Editing a minibinder against a GIY-YIG domain protein

The binder covers a largely helical surface of a GIY-YIG domain-containing protein, where charged side chains surround an exposed methionine and neighbouring tyrosines. It is a minibinder of 75 residues, and meets this surface with its opening loop, its first helix, the following loop and the start of its second helix.

Target sequence: MARERPRRRAERSGVSAASVGGRGKRAGALLIAARLRVEESSTFNAKPVHYVYILRCADDTLYTGYTTDPQRRVAEHNAGEGAKYTRGRTPVEQVHLETFDSRGAAMRREHAIKQFPRAKKEKLAGL

Starting binder sequence: QRELGFYSPRERIERALIIAEVLAEGEDLPEELIREVLEVMNDPELARRLMERVKSPEYRRGLRIILERVRAEQQ

Predicted starting complex, target first:
Amino acid sequence: MARERPRRRAERSGVSAASVGGRGKRAGALLIAARLRVEESSTFNAKPVHYVYILRCADDTLYTGYTTDPQRRVAEHNAGEGAKYTRGRTPVEQVHLETFDSRGAAMRREHAIKQFPRAKKEKLAGL
Amino acid sequence: QRELGFYSPRERIERALIIAEVLAEGEDLPEELIREVLEVMNDPELARRLMERVKSPEYRRGLRIILERVRAEQQ
């Protein structure tokens, strides 16, 4: 999918948003053994799905970020490997997630969300 | 501003490469993201690590765009 939904208003259940249909690739039996794939090349190595997320930190602040792997990113923060700023604010919890098929779209969205007042971030995250 | 310090050094370098590639593709990005790359380039250790990762023409072009923007702002 995602493929599936071109526009992604980012209305997701917010937490486990892995529903991607990326750009391309070899899912299992890569049905298309032909080069005539309409969606493109290799695919399914569709790895680079781009994510914008909001975390809630232990001090109740909200942080917006970008990553290609949200589960790993949250784990990095909670293991003290994420940043100096989060060391006194762990554990963090992902409260919102949006997916993008382009780096530029994700980075623009991250920037936009960072400019939102807190109440708007809360509404976006369903808090 | 503080949210940018949320990234590890390795991640700051990876983000800088991505930003440069997006710029090289012709997309416009907010100035704050361009400044994020400049901060990496202004740190000698991060800059050295960044330049070790520069292999693609897209990154070189994006880096040029960033540098031209800084030069224009300083003039």

All structures and effects on binding described here come from a prediction model, not from experiments. Each variant edits the binder and is compared with the parent, the best design up to that point.

Problem: What happens with Leu4 to Gln and Pro30 to Tyr? Both are loop residues. Leu4 only grazes the target's Lys114, while Pro30 rests against its His111.

Solution: The variant scores below the parent, and the model cannot place it reliably. Losing proline may loosen the loop beside His111, but either edit could be responsible.

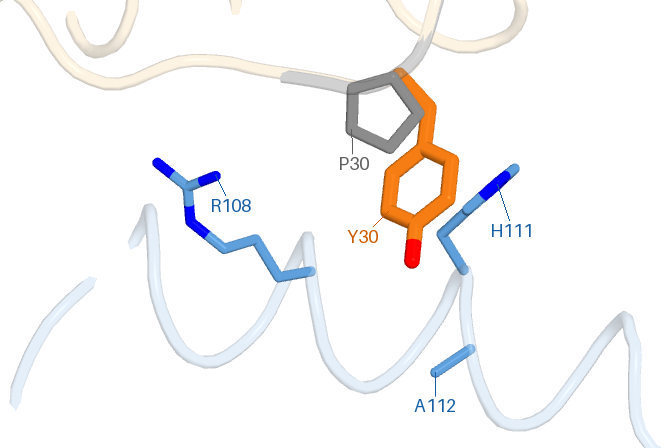
Pro30 to Tyr, overlaid near the target's Arg108, His111 and Ala112, with the old side chain gray, the new one orange and target residues blue. Here and below, any dashes link polar atoms that lie close in one sampled model; only those that persist from model to model count as bonds in the text.

Problem: How do Arg15 to Ile and Val22 to Gln fare? In the first helix, Arg15 forms a salt bridge with the target's Glu110, and Val22 lies against its Arg103 and Gly104.

Solution: By the model, the variant is far less likely to bind, and its position is uncertain. Isoleucine cannot form the salt bridge, and glutamine brings a longer, polar side chain to a close contact. Both could be costly.

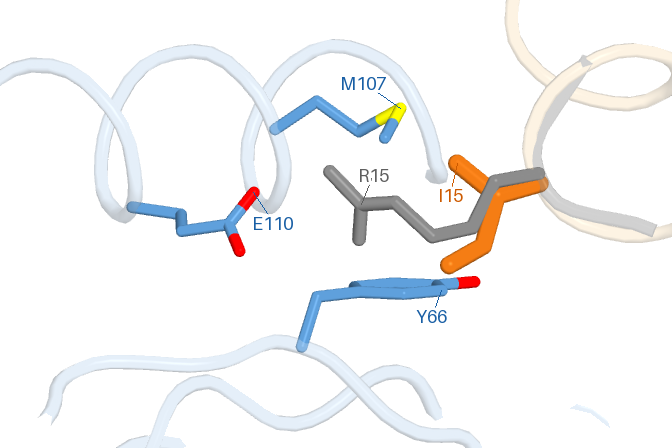
Arg15 to Ile, overlaid near the target's Tyr66, Met107 and Glu110.

Problem: What about Arg2 to Asn with Ile18 to Leu? Arg2, in the opening loop, brushes the target's Tyr85. Ile18, in the first helix, touches its Tyr66, Arg103 and Met107.

Solution: The pair is predicted to boost binding greatly, and this variant becomes the parent. Asn2 makes only glancing contacts, while Leu18 touches Arg103 and Met107. The binder shifts: Ser8 meets the target's Lys84, Glu11 hydrogen-bonds to that residue's backbone, and Glu27 hydrogen-bonds to the target's Ser102. Tyr7 loses its hydrogen bond to the target's Glu110, and Glu11 its salt bridge to Arg73. Leucine's different branching may let the helix settle better, though neither edit is tested alone.

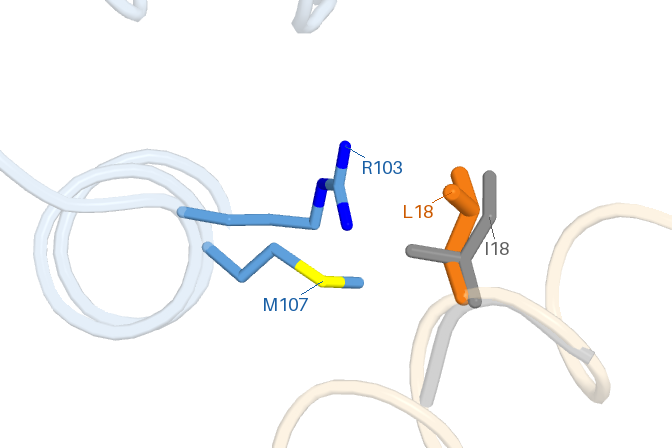
Ile18 to Leu, overlaid near the target's Arg103 and Met107.

Problem: What does Glu11 to Arg do? This first-helix glutamate touches the target's Ala83 and hydrogen-bonds to the backbone of its Lys84.

Solution: The edit is predicted to destabilize the complex. Arg11 hydrogen-bonds to the backbone of the target's Tyr66 instead and lies against its Arg73. The binder moves, separating Ser8 from the target's Lys84 and Leu33 from its His111. The lost Lys84 bond and the adjacent positive charges probably outweigh the new bond.

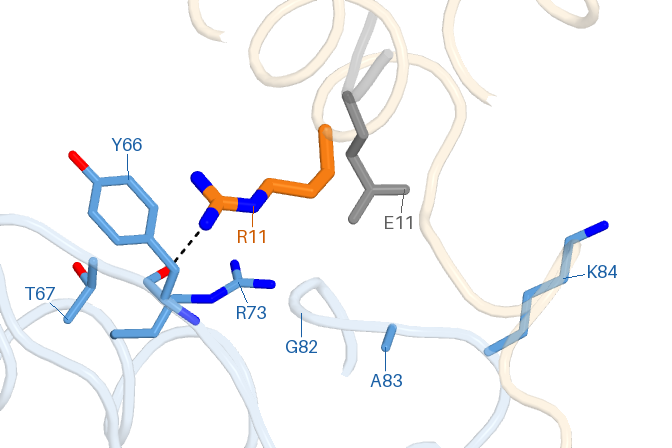
Glu11 to Arg, with target residues including Tyr66, Arg73, Ala83 and Lys84.

Problem: What follows from Ile19 to Tyr? This first-helix isoleucine sits against the target's Met107.

Solution: The variant is predicted to bind more tightly and takes over as the parent. Tyr19 keeps the Met107 contact, and a shift lets the binder's Gly5 form a backbone hydrogen bond with the target's Lys84. Aromatic rings often pair well with methionine's sulfur, which may explain the gain.

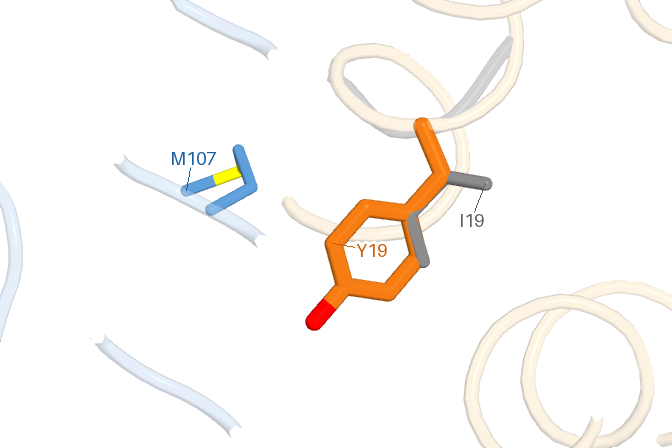
Ile19 to Tyr, overlaid beside the target's Met107.

Problem: How does the model treat Val22 to Ile with Leu33 to Tyr? Val22 contacts the target's Arg103 and Gly104, and Leu33, in the second helix, contacts its His111.

Solution: The variant scores far below the parent, with no dependable placement. Both edits add bulk, so crowding is plausible. Val22 faces a glycine, where the helices can approach closely, but the pairing leaves the cause open.

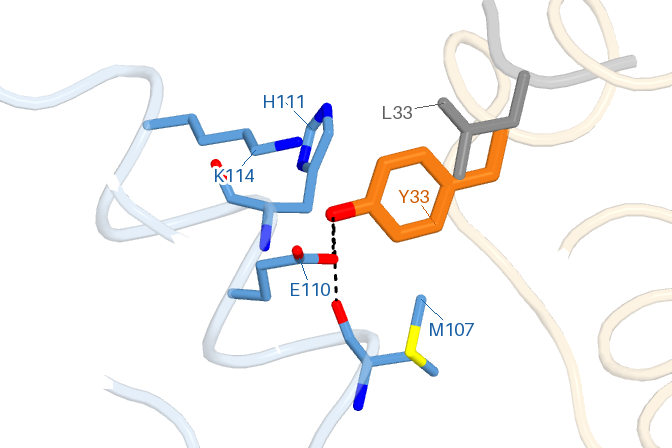
Leu33 to Tyr, with the target's Met107, Glu110, His111 and Lys114.

Problem: What comes of Phe6 to His and Pro30 to Glu? Phe6, in the opening loop, nestles against the target's Tyr63 and Tyr85, while Pro30 meets its His111.

Solution: Predicted binding diminishes sharply, and the model finds no arrangement it trusts. Histidine is smaller and more polar than phenylalanine, and glutamate lacks proline's rigid ring. Either could weaken a nonpolar contact.

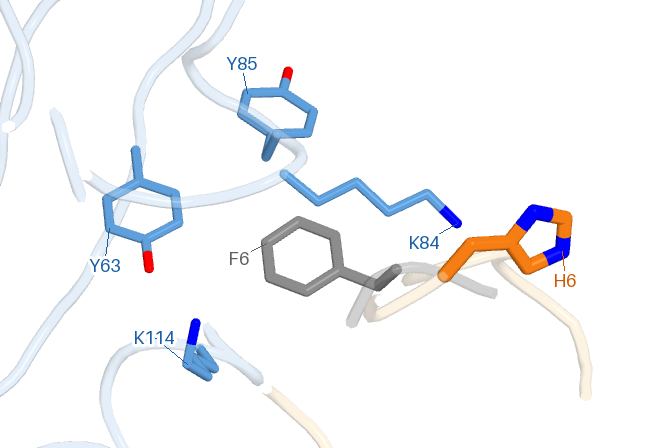
Phe6 to His, overlaid near the target's Tyr63, Lys84, Tyr85 and Lys114.

Problem: What is the effect of Asn2 to Pro and Glu14 to Asp? Neither the loop asparagine nor the first-helix glutamate touches the target consistently.

Solution: The variant scores about level with the parent, which is kept. The binder shifts, but neither new residue finds a lasting contact, probably explaining the indifference.

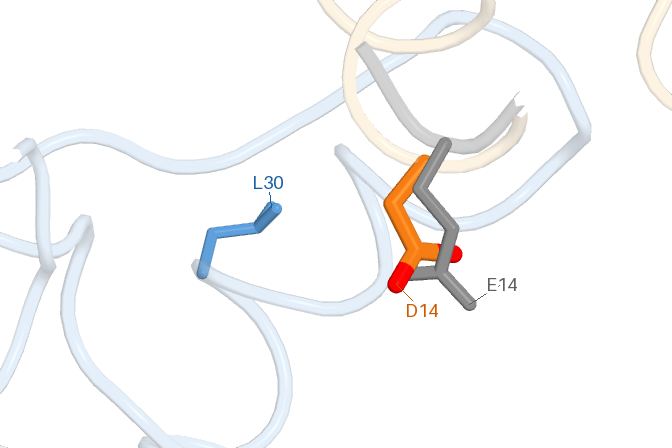
Glu14 to Asp, with the target's Leu30.

Problem: How about Leu18 to Tyr with Glu32 to Leu? Leu18 touches the target's Arg103 and Met107, and Glu32, in the second helix, leans on its His111.

Solution: The model rates the variant much less likely to bind and cannot settle where it sits. Tyrosine may be too large for leucine's space, or His111 may favor a polar neighbour. The two effects cannot be separated.

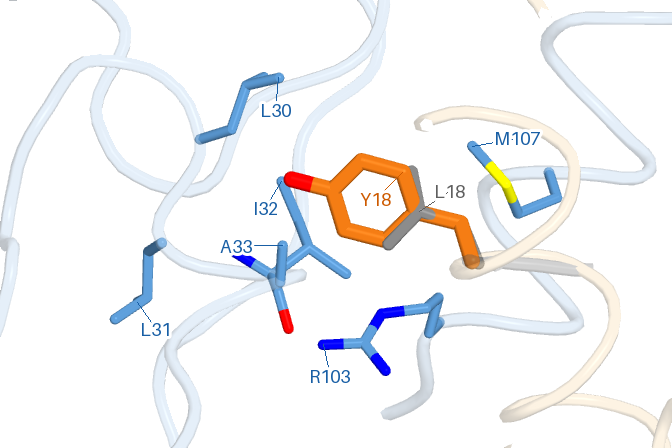
Leu18 to Tyr, overlaid near target residues including Ile32, Arg103 and Met107.

Problem: What does Glu27 to Leu change? From the loop after the first helix, Glu27 hydrogen-bonds to the target's Ser102 and forms a salt bridge with its Arg108.

Solution: This edit is predicted to destabilize the complex severely, leaving no credible placement. Leucine's side chain can make neither interaction, so the carboxylate probably anchors this loop.

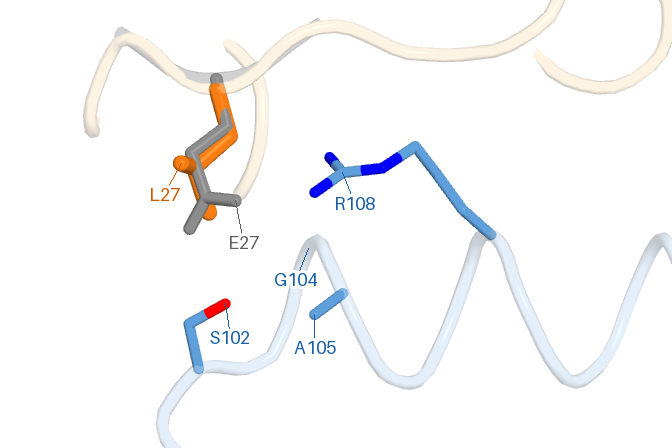
Glu27 to Leu, overlaid near the target's Ser102, Gly104, Ala105 and Arg108.

Problem: What happens with Glu14 to Thr alone? This first-helix glutamate has no regular partner on the target.

Solution: Predicted binding is essentially unchanged, and the parent stays. Despite a shift, Thr14 also lacks a partner. As with aspartate earlier, the position seems tolerant because it lies outside the interface.

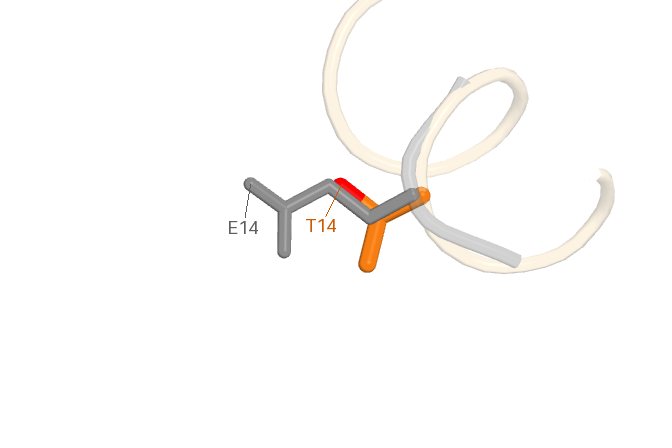
Glu14 to Thr, overlaid, with no target residue near enough to draw.

Problem: How does Phe6 to Lys fare? The phenylalanine ring contacts the target's Tyr63 and Tyr85.

Solution: The variant is predicted to bind more weakly. The binder shifts, and Lys6 keeps Tyr85 but loses Tyr63. A narrow, charged chain probably covers these tyrosines less well than a broad, nonpolar ring, consistent with the earlier histidine variant.

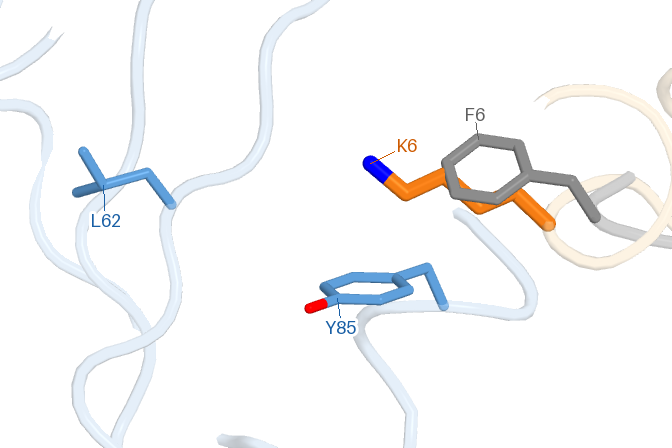
Phe6 to Lys, overlaid near the target's Leu62 and Tyr85.

Problem: What about Glu11 to Thr? Glu11 lies against the target's Ala83 and bonds to the backbone of its Lys84.

Solution: This variant scores below the parent. Thr11 makes no lasting contact, and Gly5 loses its bond to Lys84 as the binder moves, although Glu3 now meets the target's Tyr63 and Tyr85. Threonine is probably too short. Since arginine also scores lower, the position seems to need both glutamate's reach and its ability to accept a hydrogen bond.

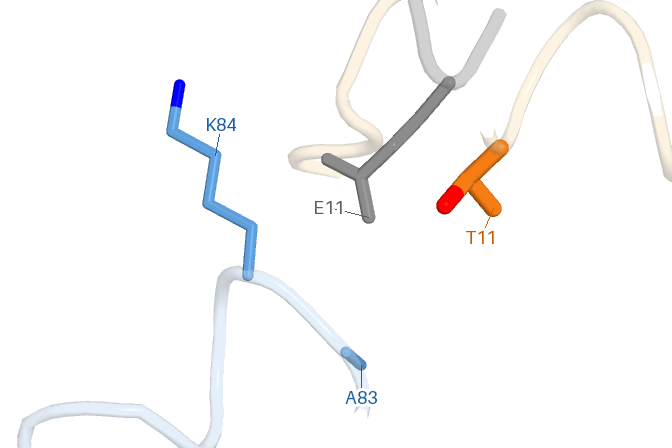
Glu11 to Thr, with the target's Ala83 and Lys84.

Problem: What results from Glu21 to Gln? This first-helix glutamate forms a salt bridge with the target's Arg103.

Solution: The variant scores above the parent and replaces it. Gln21 still lies against Arg103, and the binder shifts so that its Glu25 takes over the salt bridge, while Leu18 loses touch with that arginine. The neutral amide may free Arg103 to pair with a better placed glutamate.

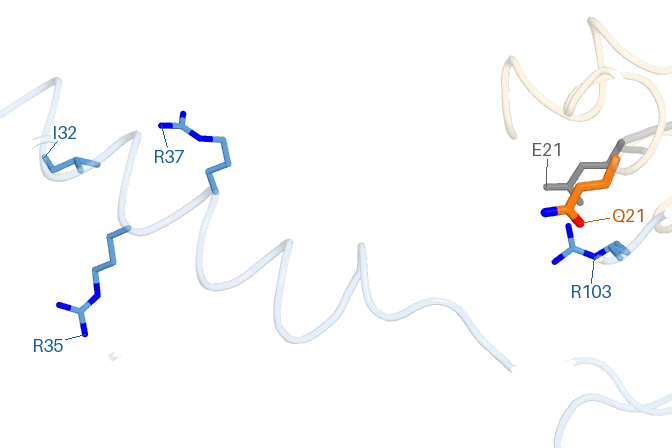
Glu21 to Gln, with the target's Ile32, Arg35, Arg37 and Arg103.

Problem: What does Ser56 to Thr do? This loop serine has no consistent contact with the target.

Solution: By the model, the variant is about as likely to bind as the parent, which is retained. The binder shifts, but Thr56 remains away from the target, so its extra methyl group probably has nothing to act on.

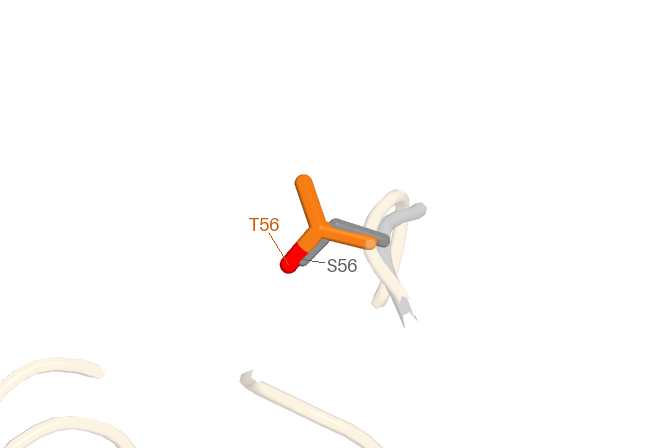
Ser56 to Thr, with no target residue near enough to draw.

Problem: How does Glu3 to Phe turn out? In the starting design this loop residue touches the target's Tyr63, Lys114 and Lys121, but in the parent it holds no lasting contact.

Solution: The variant roughly ties with the parent and is not carried forward. The binder moves, yet Phe3 finds no stable partner either. A large nonpolar ring seems to add little without a surface to rest on.

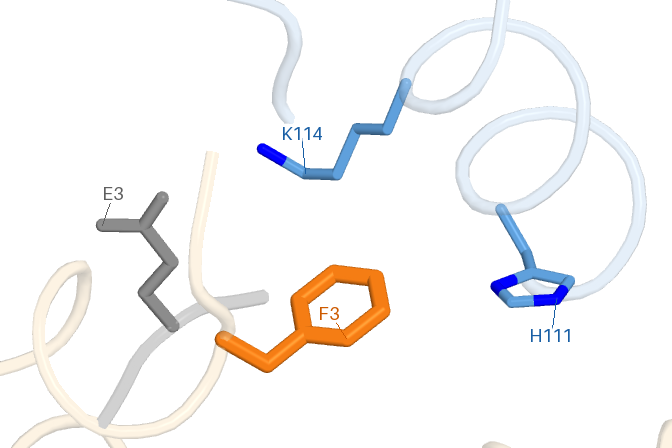
Glu3 to Phe, overlaid near the target's His111 and Lys114.

Problem: What follows from Arg15 to Asp? Arg15 forms a salt bridge with the target's Glu110 but also lies near its positively charged Lys114.

Solution: The variant is predicted to bind far more weakly, and its position becomes uncertain. Aspartate breaks the bridge and would bring a negative charge toward Glu110. The earlier isoleucine variant also removes this bridge, suggesting that it matters more than any repulsion from Lys114.

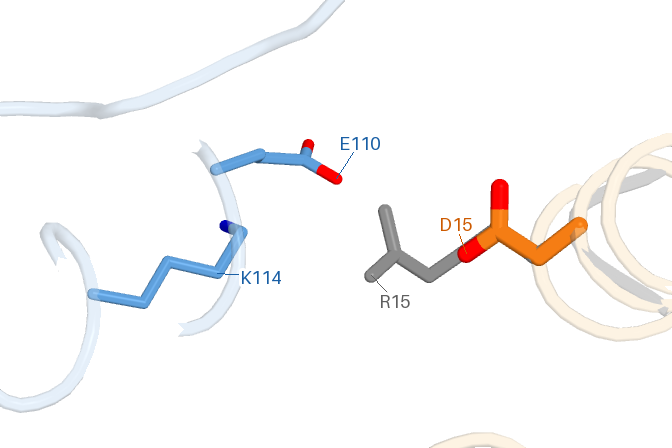
Arg15 to Asp, overlaid near the target's Glu110 and Lys114.

The best design carries Arg2 to Asn, Ile18 to Leu, Ile19 to Tyr and Glu21 to Gln. It scores far above the starting binder, and the model is confident of its interface.

Final binder sequence: QNELGFYSPRERIERALLYAQVLAEGEDLPEELIREVLEVMNDPELARRLMERVKSPEYRRGLRIILERVRAEQQ

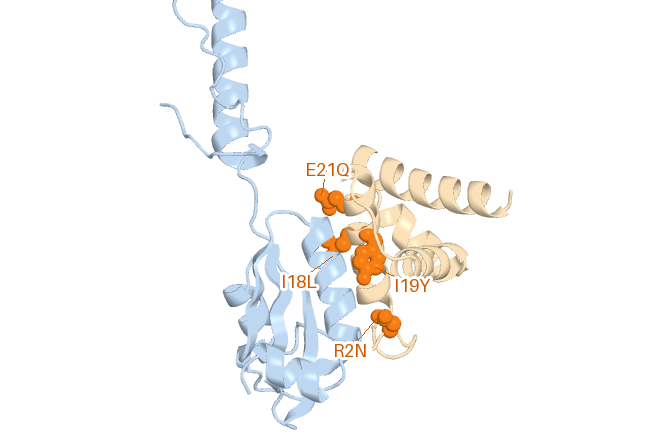
The whole final complex, with the target pale blue, the binder pale orange and side chains that differ from the start as orange spheres.

The predictions favor a binder with nonpolar contacts held between polar anchors. The target's Tyr63 and Tyr85 suit a nonpolar ring at binder position 6, and its Met107 suits tyrosine at 19. Leu18, finally resting on the target's Tyr66, and compact Val22, against its Gly104, complete the middle. Around the target's His111, the binder's Pro30, Glu32 and Leu33 look worth keeping. The evidence for positions 18, 22, 30, 32 and 33 comes only from paired edits.

For the anchors, the model favors binder Glu11 at the target's Lys84 backbone, Arg15 opposite its Glu110, and Glu27 at its Ser102 and Arg108. The target's Arg103 is better served by neutral Gln21 with Glu25 than by glutamate at 21. The predictions argue against shortening or reversing the charge at 11, removing the charges at 15 or 27, putting a polar residue at 6 and, less certainly, adding bulk at 18, 22 or 33. The edits tried at positions without a lasting contact, such as 3, 14 and 56, make little predicted difference.